# Side-chain swaps in a minibinder against an archaeal NAD(P)H-hydrate dehydratase

The target, NAD(P)H-hydrate dehydratase: MDSVIIGPGLGNADETVKAIRTFVKKCNKPLVVDASAFDALTIDDIKNKNGVVTPHRNEFKRLTGTELSDDVDKNVKVVERFAKKTRMTILLKGSIDIISNGRKTKLNRTGNPGMSVGGTGDVLSGIAGGLLAKGISSFNAARMGAFINGYAGDLAFEEKSYSLMATDVVEKIPGVLKRFL

The starting binder: MKDYVRITIVRKDIDLLDAVKVMLKMVKPFLKGKGPVEIENVVSIRLSSEKEVDPIIEFIKSGKKTYKPPS

Predicted structure:
């Protein structure tokens, strides 16, 4: 099965917003929907698509209109509600990632604060998109993608601490795949 | 430079590192311009307007590995 990663993007011109919405409507492949596409898409645009939406906290608020708290257990319930409503897998990124498809929920604790650099979201999207293309379910692609990205990030952090870059994370991915897959 | 969203098509049976490398723009085609970026089974295309949607959808359905933008 092919997969399609939507995002990142540049700007919010009306014609580009319309193009993204039309593309999502017409695309029948498994999707990874990245952060920048959220400004262009509503809940109705992604409802019943096959795939993963990967918002961080502020993007989730923009997409859903719902404020998250500091209580992980309360946030799990919020994420589960929107996963159930959309029938998509939601990967809410944070210090603890919440992955839910509305029926199953998993937390991911790999990753570290040094990964708050440009490009680590693109690494995650690439991993999740690659797993979808291998025929792995949206829930498992999101769960495995978050784990692999975070674990690779932890290995990169051991070497470079807060100097790590997204390319350092990529360099660690083969070792993570060999060990756990 | 006009606004766009990047659409990255990942064909089945890929090396997932190729998808990651295209997402991070770790490949030389990103150095040359705004055209599609291609490495094996991964193609990354800029989408800016509705007229570009159907050609991309048809490319996805075709299973081809090289995208040729409409003139």
């Amino acid at each position: 099965m092919d997969s399609v990663i939507i995002g990142p993007g540049l700007g919010n011109a009306d014609e580009t917003v319309k193009a993204i919405r039309t593309f999502v409507k017409k695309c029948n492949k498994p999707l990874v929907v990245d952060a920048s596409a959220f400004d262009a898409l509503t809940i109705d645009d992604i409802k019943n698509k096959n795939g993963v939406v990967t918002p961080h906290r502020n993007e989730f608020k923009r997409l859903t209109g719902t404020e998250l708290s500091d209580d992980v257990d309360k946030n799990v319930k919020v994420v589960e509600r929107f996963a159930k409503k959309t029938r998509m897998t939601i990967l809410l990124k944070g210090s603890i990632d919440i992955i839910s498809n509305g029926r199953k929920t998993k937390l991911n604790r790999t990753g570290n604060p040094g990964m708050s650099v440009g490009g680590t979201g693109d690494v995650l999207s690439g991993i999740a998109g690659g797993l979808l293309a291998k025929g792995i379910s949206s829930f498992n692609a999101a769960r495995m993608g978050a784990f692999i990205n975070g674990y690779a990030g932890d290995l990169a952090f051991e070497e470079k601490s807060y100097s790590l870059m997204a390319t350092d994370v990529v360099e660690k991915i083969p070792g993570v795949l060999k060990r756990f897959l | 430079m006009k606004d766009y969203v990047r659409i990255t098509i990942v064909r089945k049976d890929i090396d997932l590192l190729d998808a990651v490398k295209v997402m991070l723009k770790m490949v030389k085609p990103f150095l040359k311009g705004k055209g599609p970026v291609e490495i094996e089974n991964v193609v990354s295309i800029r989408l800016s307007s509705e007229k570009e949607v159907d050609p991309i959808i048809e490319f996805i359905k075709s299973g081809k590995k090289t995208y040729k933008p409409p003139s």

All structures and binding changes here are computed rather than measured, reflecting how a structure prediction model judges each variant's interface.

1. What does Asp3Ser + Ile57Leu do to the starting binder? The pair is predicted to be tolerated, with no real change, so the start remains the working design. In the binder's opening loop, Ser3 keeps aspartate's hydrogen bonds to the backbone of target Asn12 and Ala13. In the second helix, Leu57 covers target Phe23, Lys26 and Cys27 as isoleucine does. Each swap seems to preserve the chemistry its site uses.

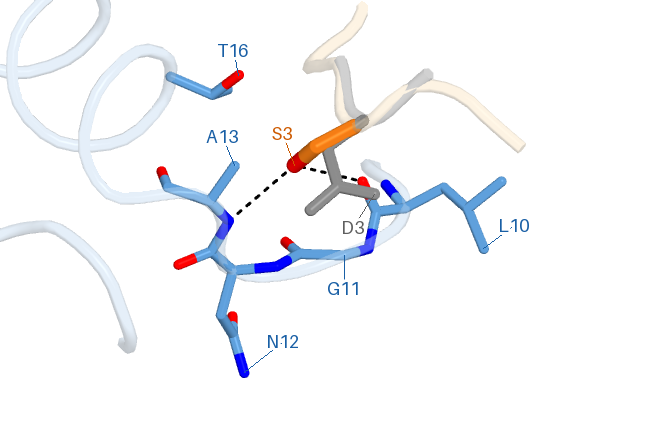
Asp3Ser beside target Asn12, Ala13 and Thr16, with the old side chain gray, the new one orange and target residues blue. In every panel, a dashed line is a polar contact in that particular model; the text counts only contacts that most of the models share.

2. How does Asp3Ser + Val27Arg compare with the working design? It is predicted to be tolerated, without a gain, and is not kept. Val27, in the first helix, has no lasting contact, whereas arginine reaches target Gly118 and Gly119 and forms a salt bridge with Asp122. Binder Met26 meanwhile leaves target Thr167 and Val170, which may offset the new charge pair.

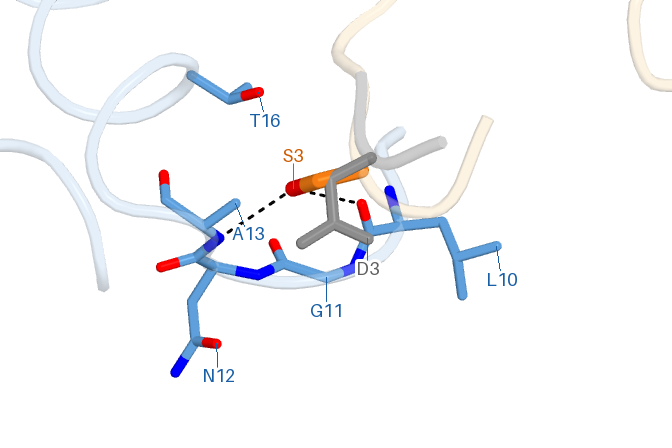
Asp3Ser with target Leu10 through Ala13 and Thr16.

3. What follows from Val20Leu + Glu50Trp + Val53Tyr? This step is predicted to be severely damaging. Leu20, in the first helix, meets the same target residues as valine. In the second helix, Trp50 gives up glutamate's hydrogen bond to target Thr22, while Tyr53 trades valine's contacts with target Ala19 and Phe23 for a hydrogen bond to Lys26. Two large rings may fit poorly between the helices, though no swap is isolated.

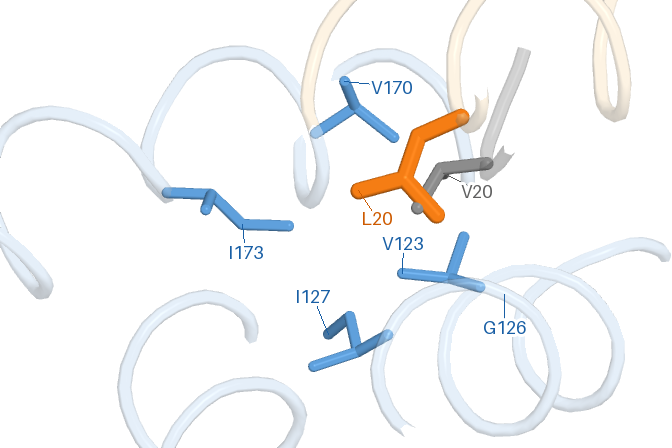
Val20Leu among target Val123, Gly126, Ile127 and Val170.

4. How does the binder respond to Thr8Phe + Leu16Phe? The prediction is that these swaps are damaging. Phe8, on the first strand, retains the backbone pairing with target Ile5 and also reaches Pro8. In the first helix, Phe16 leaves leucine's place against target Ile127 and Gly130 for Leu131 and Lys134, suggesting that the ring does not fit the original site.

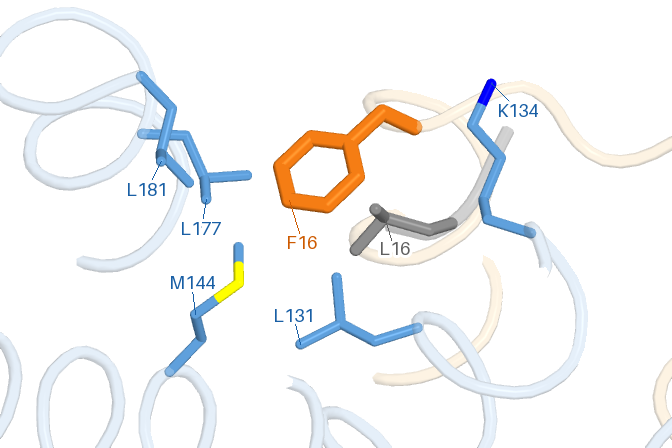
Leu16Phe near target Leu131, Lys134 and Leu177, with the old binder laid onto the new pose.

5. What is the effect of Tyr4His + Lys12Val + Leu24Phe? Together they are predicted to be damaging. His4 on the first strand and Val12 in the following loop preserve their predecessors' contacts. Leu24, in the first helix, nestles among target Gly119, Val123, Ala166 and Thr167, but phenylalanine retains only Thr167. That lost packing is a plausible cause.

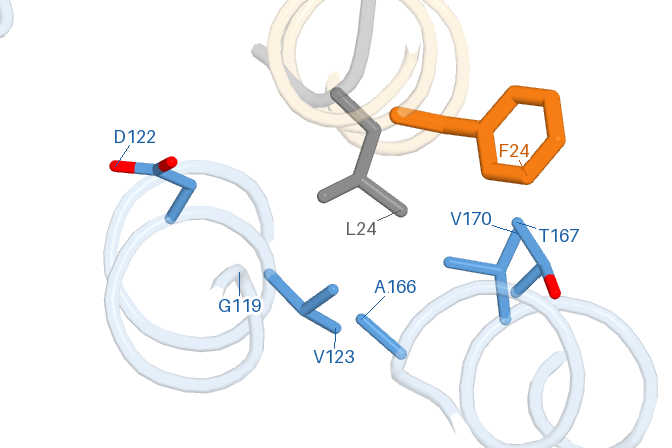
Leu24Phe with target Gly119, Val123, Ala166 and Thr167.

6. Where does Lys12Met + Val53Gln lead? The pair is predicted to be very damaging, and the binder can no longer be placed reliably. In the working design, Lys12 lies against target Met1, and Val53 against target Ala19, Thr22 and Phe23. Burying a polar amide in that largely nonpolar patch could be costly, but there are no dependable new contacts to confirm it.

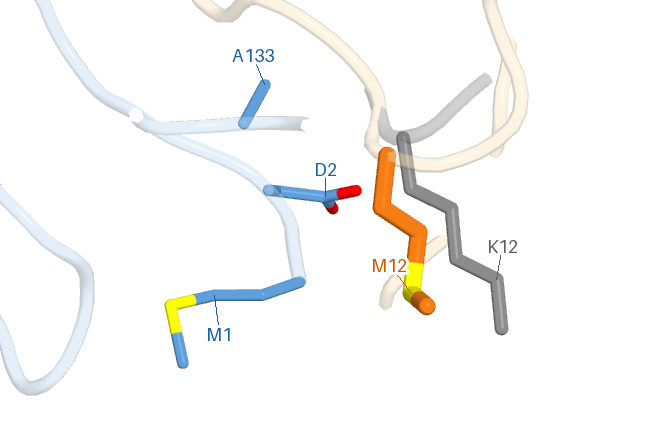
Lys12Met near target Met1, Asp2 and Ala133.

7. What about Asp3Ser + Val5Thr + Met23Phe? The combination is predicted to be damaging. On the first strand, Thr5 hydrogen-bonds to the backbone of target Gly7 but loses valine's contacts with Ile6 and Gly9. In the first helix, binder Phe23 adds target Pro8 and Gly126 to methionine's contacts, while binder Ala19 and Val20 each lose some packing. Since Asp3Ser appears in tolerated steps, suspicion falls on the other swaps or their combination.

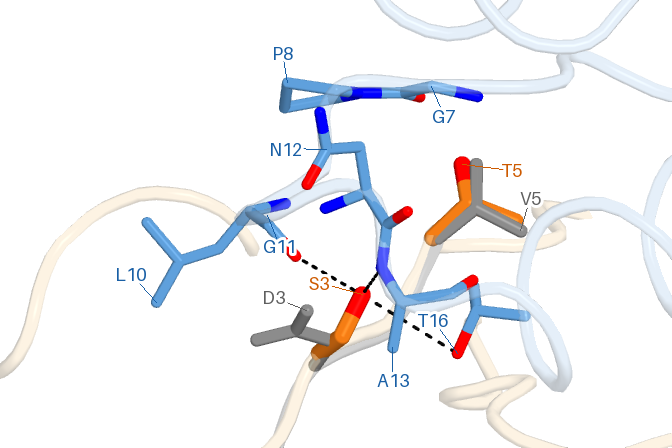
Asp3Ser and Val5Thr alongside target Gly7, Leu10, Asn12 and Thr16.

8. How does Arg11Ala + Ala19Asn fare? It is predicted to be tolerated, level with the working design, which stays. Loop residue Ala11 gives up arginine's salt bridge with target Asp2. In the first helix, Asn19 replaces alanine's simple contact with target Gly126 by a hydrogen bond to its backbone. Either the salt bridge matters little or the new bond compensates.

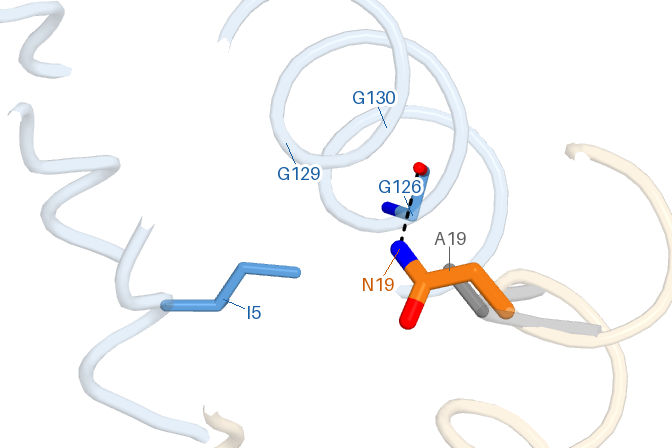
Ala19Asn facing target Gly126, Gly129 and Gly130.

9. What happens with Val10Leu + Lys12Ile + Ile57Ala? These swaps are predicted to be heavily damaging, leaving the binding position uncertain. Beforehand, Val10 on the first strand fits against target Ile5 and Ala133, Lys12 touches target Met1, and Ile57 covers target Phe23, Lys26 and Cys27. Leucine might crowd the first site and alanine underfill the last, but their shares cannot be separated.

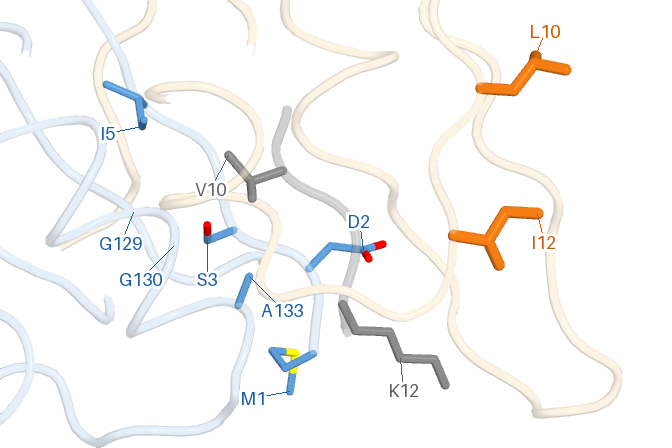
Val10Leu and Lys12Ile near target Met1, Ile5 and Ala133, with the variant laid onto the earlier design's pose.

10. What comes of Val5Thr + Val20Ile + Ile60Leu? The set is predicted to be tolerated, making little difference, and is not adopted. Binder Thr5 again loses target Ile6, while binder Ile20 extends valine's contacts to target Ile173. In the second helix, Leu60 exchanges target Phe23 for Val4. Small packing gains and losses may cancel, and threonine at position 5 evidently need not spoil a design.

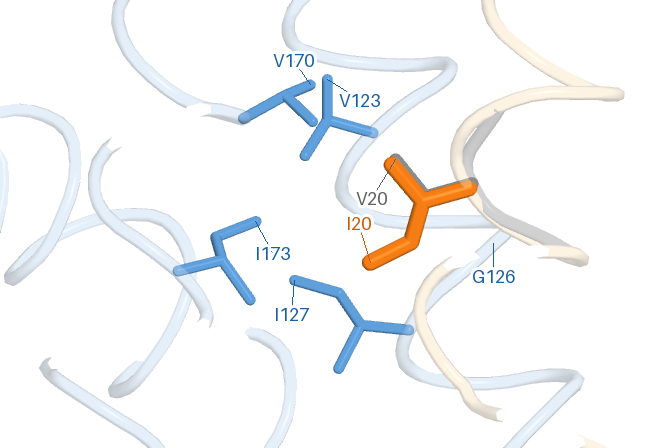
Val20Ile among target Val123, Ile127, Val170 and Ile173.

11. How does the interface take Ala19Glu + Ile56Lys? A strongly damaging effect is predicted, with no trustworthy arrangement of the complex. Binder Ala19 ordinarily sits against target Gly126, and Ile56, in the second helix, against target Phe23. Both swaps put long, charged side chains at nonpolar contacts, where shedding water would probably be costly.

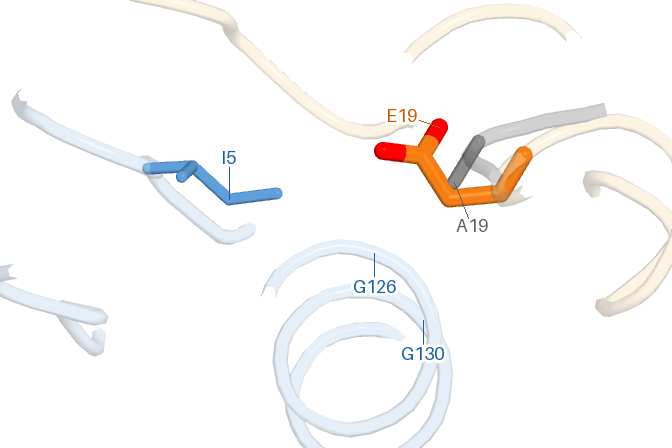
Ala19Glu beside target Ile5, Gly126 and Gly130.

12. What results from Arg6Glu + Met23Tyr + Ile57Phe? This step is predicted to be tolerated, with no advantage, so the working design stands. Glu6 keeps the first strand's backbone bonds to target Gly7 and Pro8, and Phe57 keeps isoleucine's partners. Tyr23 leaves target Ile5 and Asp122 for Val123, Gly126, Ile127 and Ile173, while binder Leu16 loses target Ile127 and Gly130. The first helix seems to settle into a comparable alternative fit.

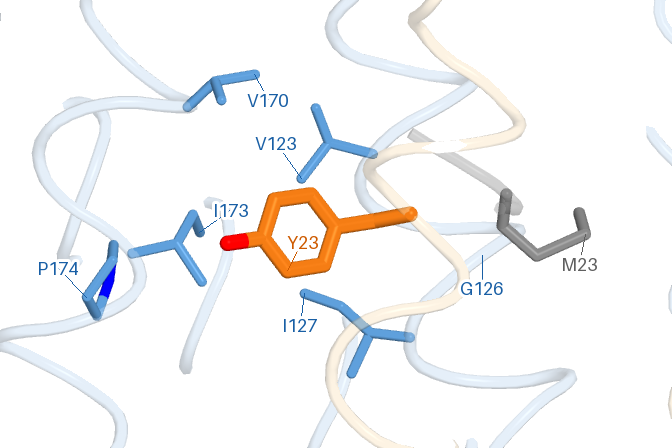
Met23Tyr with target Val123, Gly126, Ile127 and Ile173, the old binder laid onto the new pose.

13. What does Arg6Ser + Ile14Val + Met23Gln do? It is predicted to be advantageous and becomes the working design. Ser6 keeps the strand pairing and adds a hydrogen bond to the backbone of target Pro8. Gln23 retains methionine's contacts while bonding to target Ser125 and the Gly7 backbone. Loop residue Val14 preserves a backbone bond to target Lys134. The added polar bonds may explain the gain, though no swap earns the credit alone.

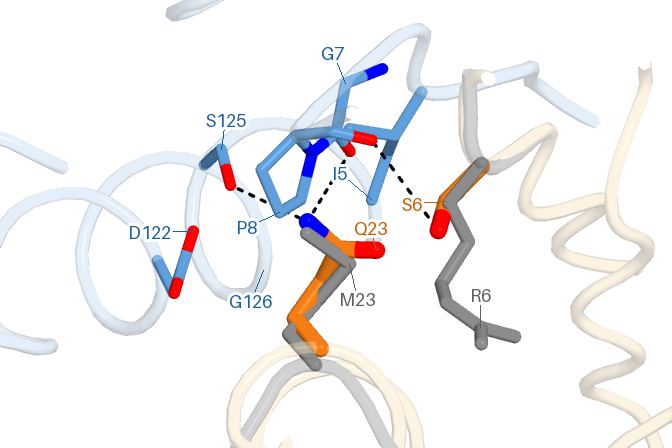
Met23Gln and Arg6Ser around target Gly7, Pro8, Asp122 and Ser125.

14. How does Tyr4Leu + Val5His + Ala19Gln compare with this working design? The swaps are predicted to be damaging and are dropped. Leu4 pairs with the backbone of target Gly9 instead of Leu10, and His5 loses valine's hold on target Ile6 and Ile20. Binder Asp3 sheds contacts too. Although Gln19 rests on target Gly126, the start of the strand appears to slip.

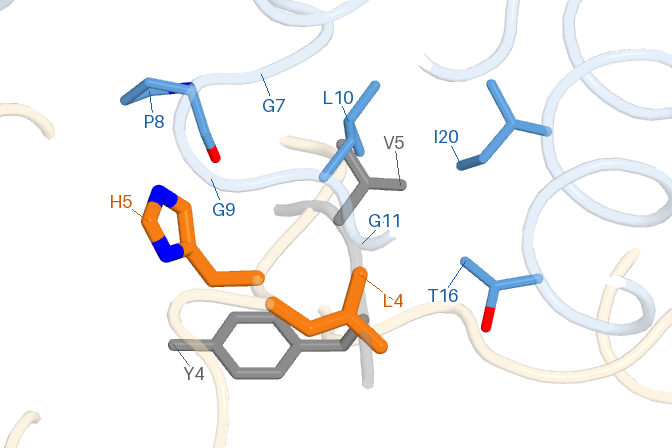
Val5His and Tyr4Leu near target Gly9, Leu10 and Ile20.

15. What is the effect of Gln23Met + Val27Arg? The pair is predicted to be advantageous, and both swaps enter the working design. The restored Met23 gives up glutamine's hydrogen bonds but stays against target Ile5 and Asp122. Arg27, unlike valine, leans on target Pro8 and forms a salt bridge with Asp122. Binder Ser6 now bonds to the backbone of target Gly7, perhaps replacing glutamine there. The same salt bridge brings no net gain in step 2, so its value may depend on its surroundings.

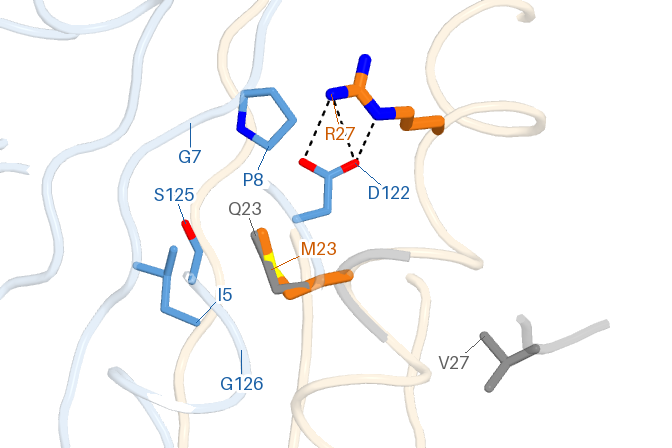
Gln23Met and Val27Arg with target Ile5, Pro8 and Asp122.

16. Where does Lys2Asn + Thr8Trp + Val20Ile lead? The outcome is predicted to be severely damaging. In the opening loop, Asn2 loses lysine's salt bridge with target Glu15. Trp8 keeps threonine's contacts with target Ile5, but binder Val5 loses target Ile6, and binder Ser6 its side-chain bond to target Gly7. Val20Ile keeps the same partners and is tolerated in step 10, so the lost charge or the bulky ring is the likelier cause.

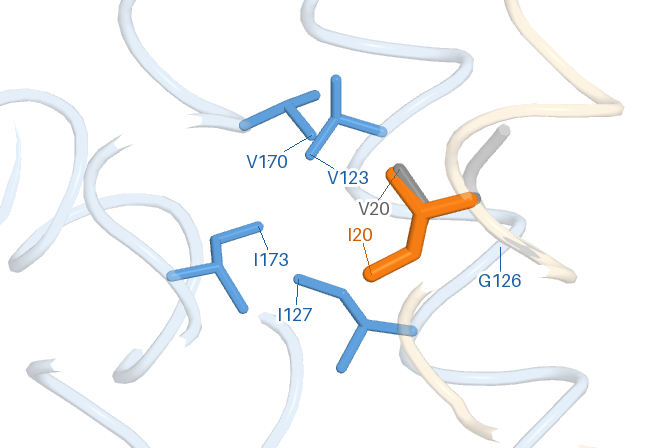
Val20Ile beside target Val123, Gly126, Ile127 and Ile173.

17. How does Val5Ile + Arg11Phe fare? It is predicted to be damaging, and the working design stays. Ile5 adds target Gly7 and Ala37 to valine's contacts, while binder Ser6 loses its side-chain bond to target Gly7. Phe11 touches target Asp2 but cannot pair with its charge. Losing that salt bridge is tolerated in step 8, so strand crowding or a nonpolar ring beside the acid may matter more.

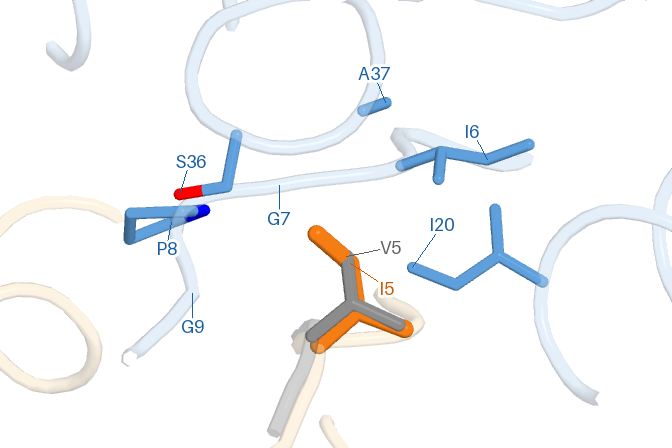
Val5Ile among target Ile6, Gly7, Ile20 and Ala37.

The best design overall comes from step 15. It differs from the start by Arg6Ser + Ile14Val + Val27Arg, a combination predicted to be strongly advantageous, and its interface is modelled with confidence.

Its sequence: MKDYVSITIVRKDVDLLDAVKVMLKMRKPFLKGKGPVEIENVVSIRLSSEKEVDPIIEFIKSGKKTYKPPS

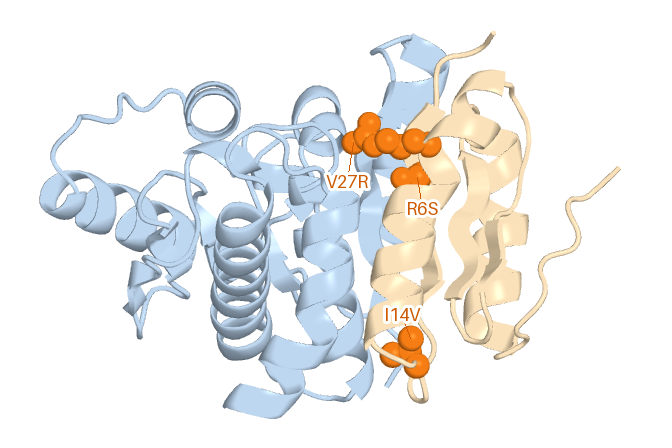
The final complex, with the target pale blue, the binder pale orange and the side chains that differ from the start as orange spheres.

The predictions favor a binder whose first strand pairs, through the backbone at positions 4, 6, 8 and 10, with the target stretch from Ser3 to Leu10. Compact side chains suit most of this strand: valine at 5 and 10, threonine at 8, and at 6 a serine that can bond to the target backbone. Nearby, binder position 3 accepts aspartate or serine, and Lys2 complements target Glu15.

They also favor aliphatic faces on both binder helices. Leu16, Leu17, Val20 and Leu24 cover the target surface around Val123, Ile127, Val170 and Ile173, with binder Met23 and Arg27 meeting target Asp122. Binder Val53, Ile56, Ile57 and Ile60 surround target Phe23, and position 57 also accepts leucine or phenylalanine.

Because every step combines swaps, the cautions are inferences. The predictions disfavor designs with aromatic rings at binder positions 8, 16, 24 or 53, glutamine at 53, charges at 19 and 56, alanine at 57, or histidine or isoleucine at 5. Every variant replacing binder Lys12 also fares worse, although the contacts do not show why.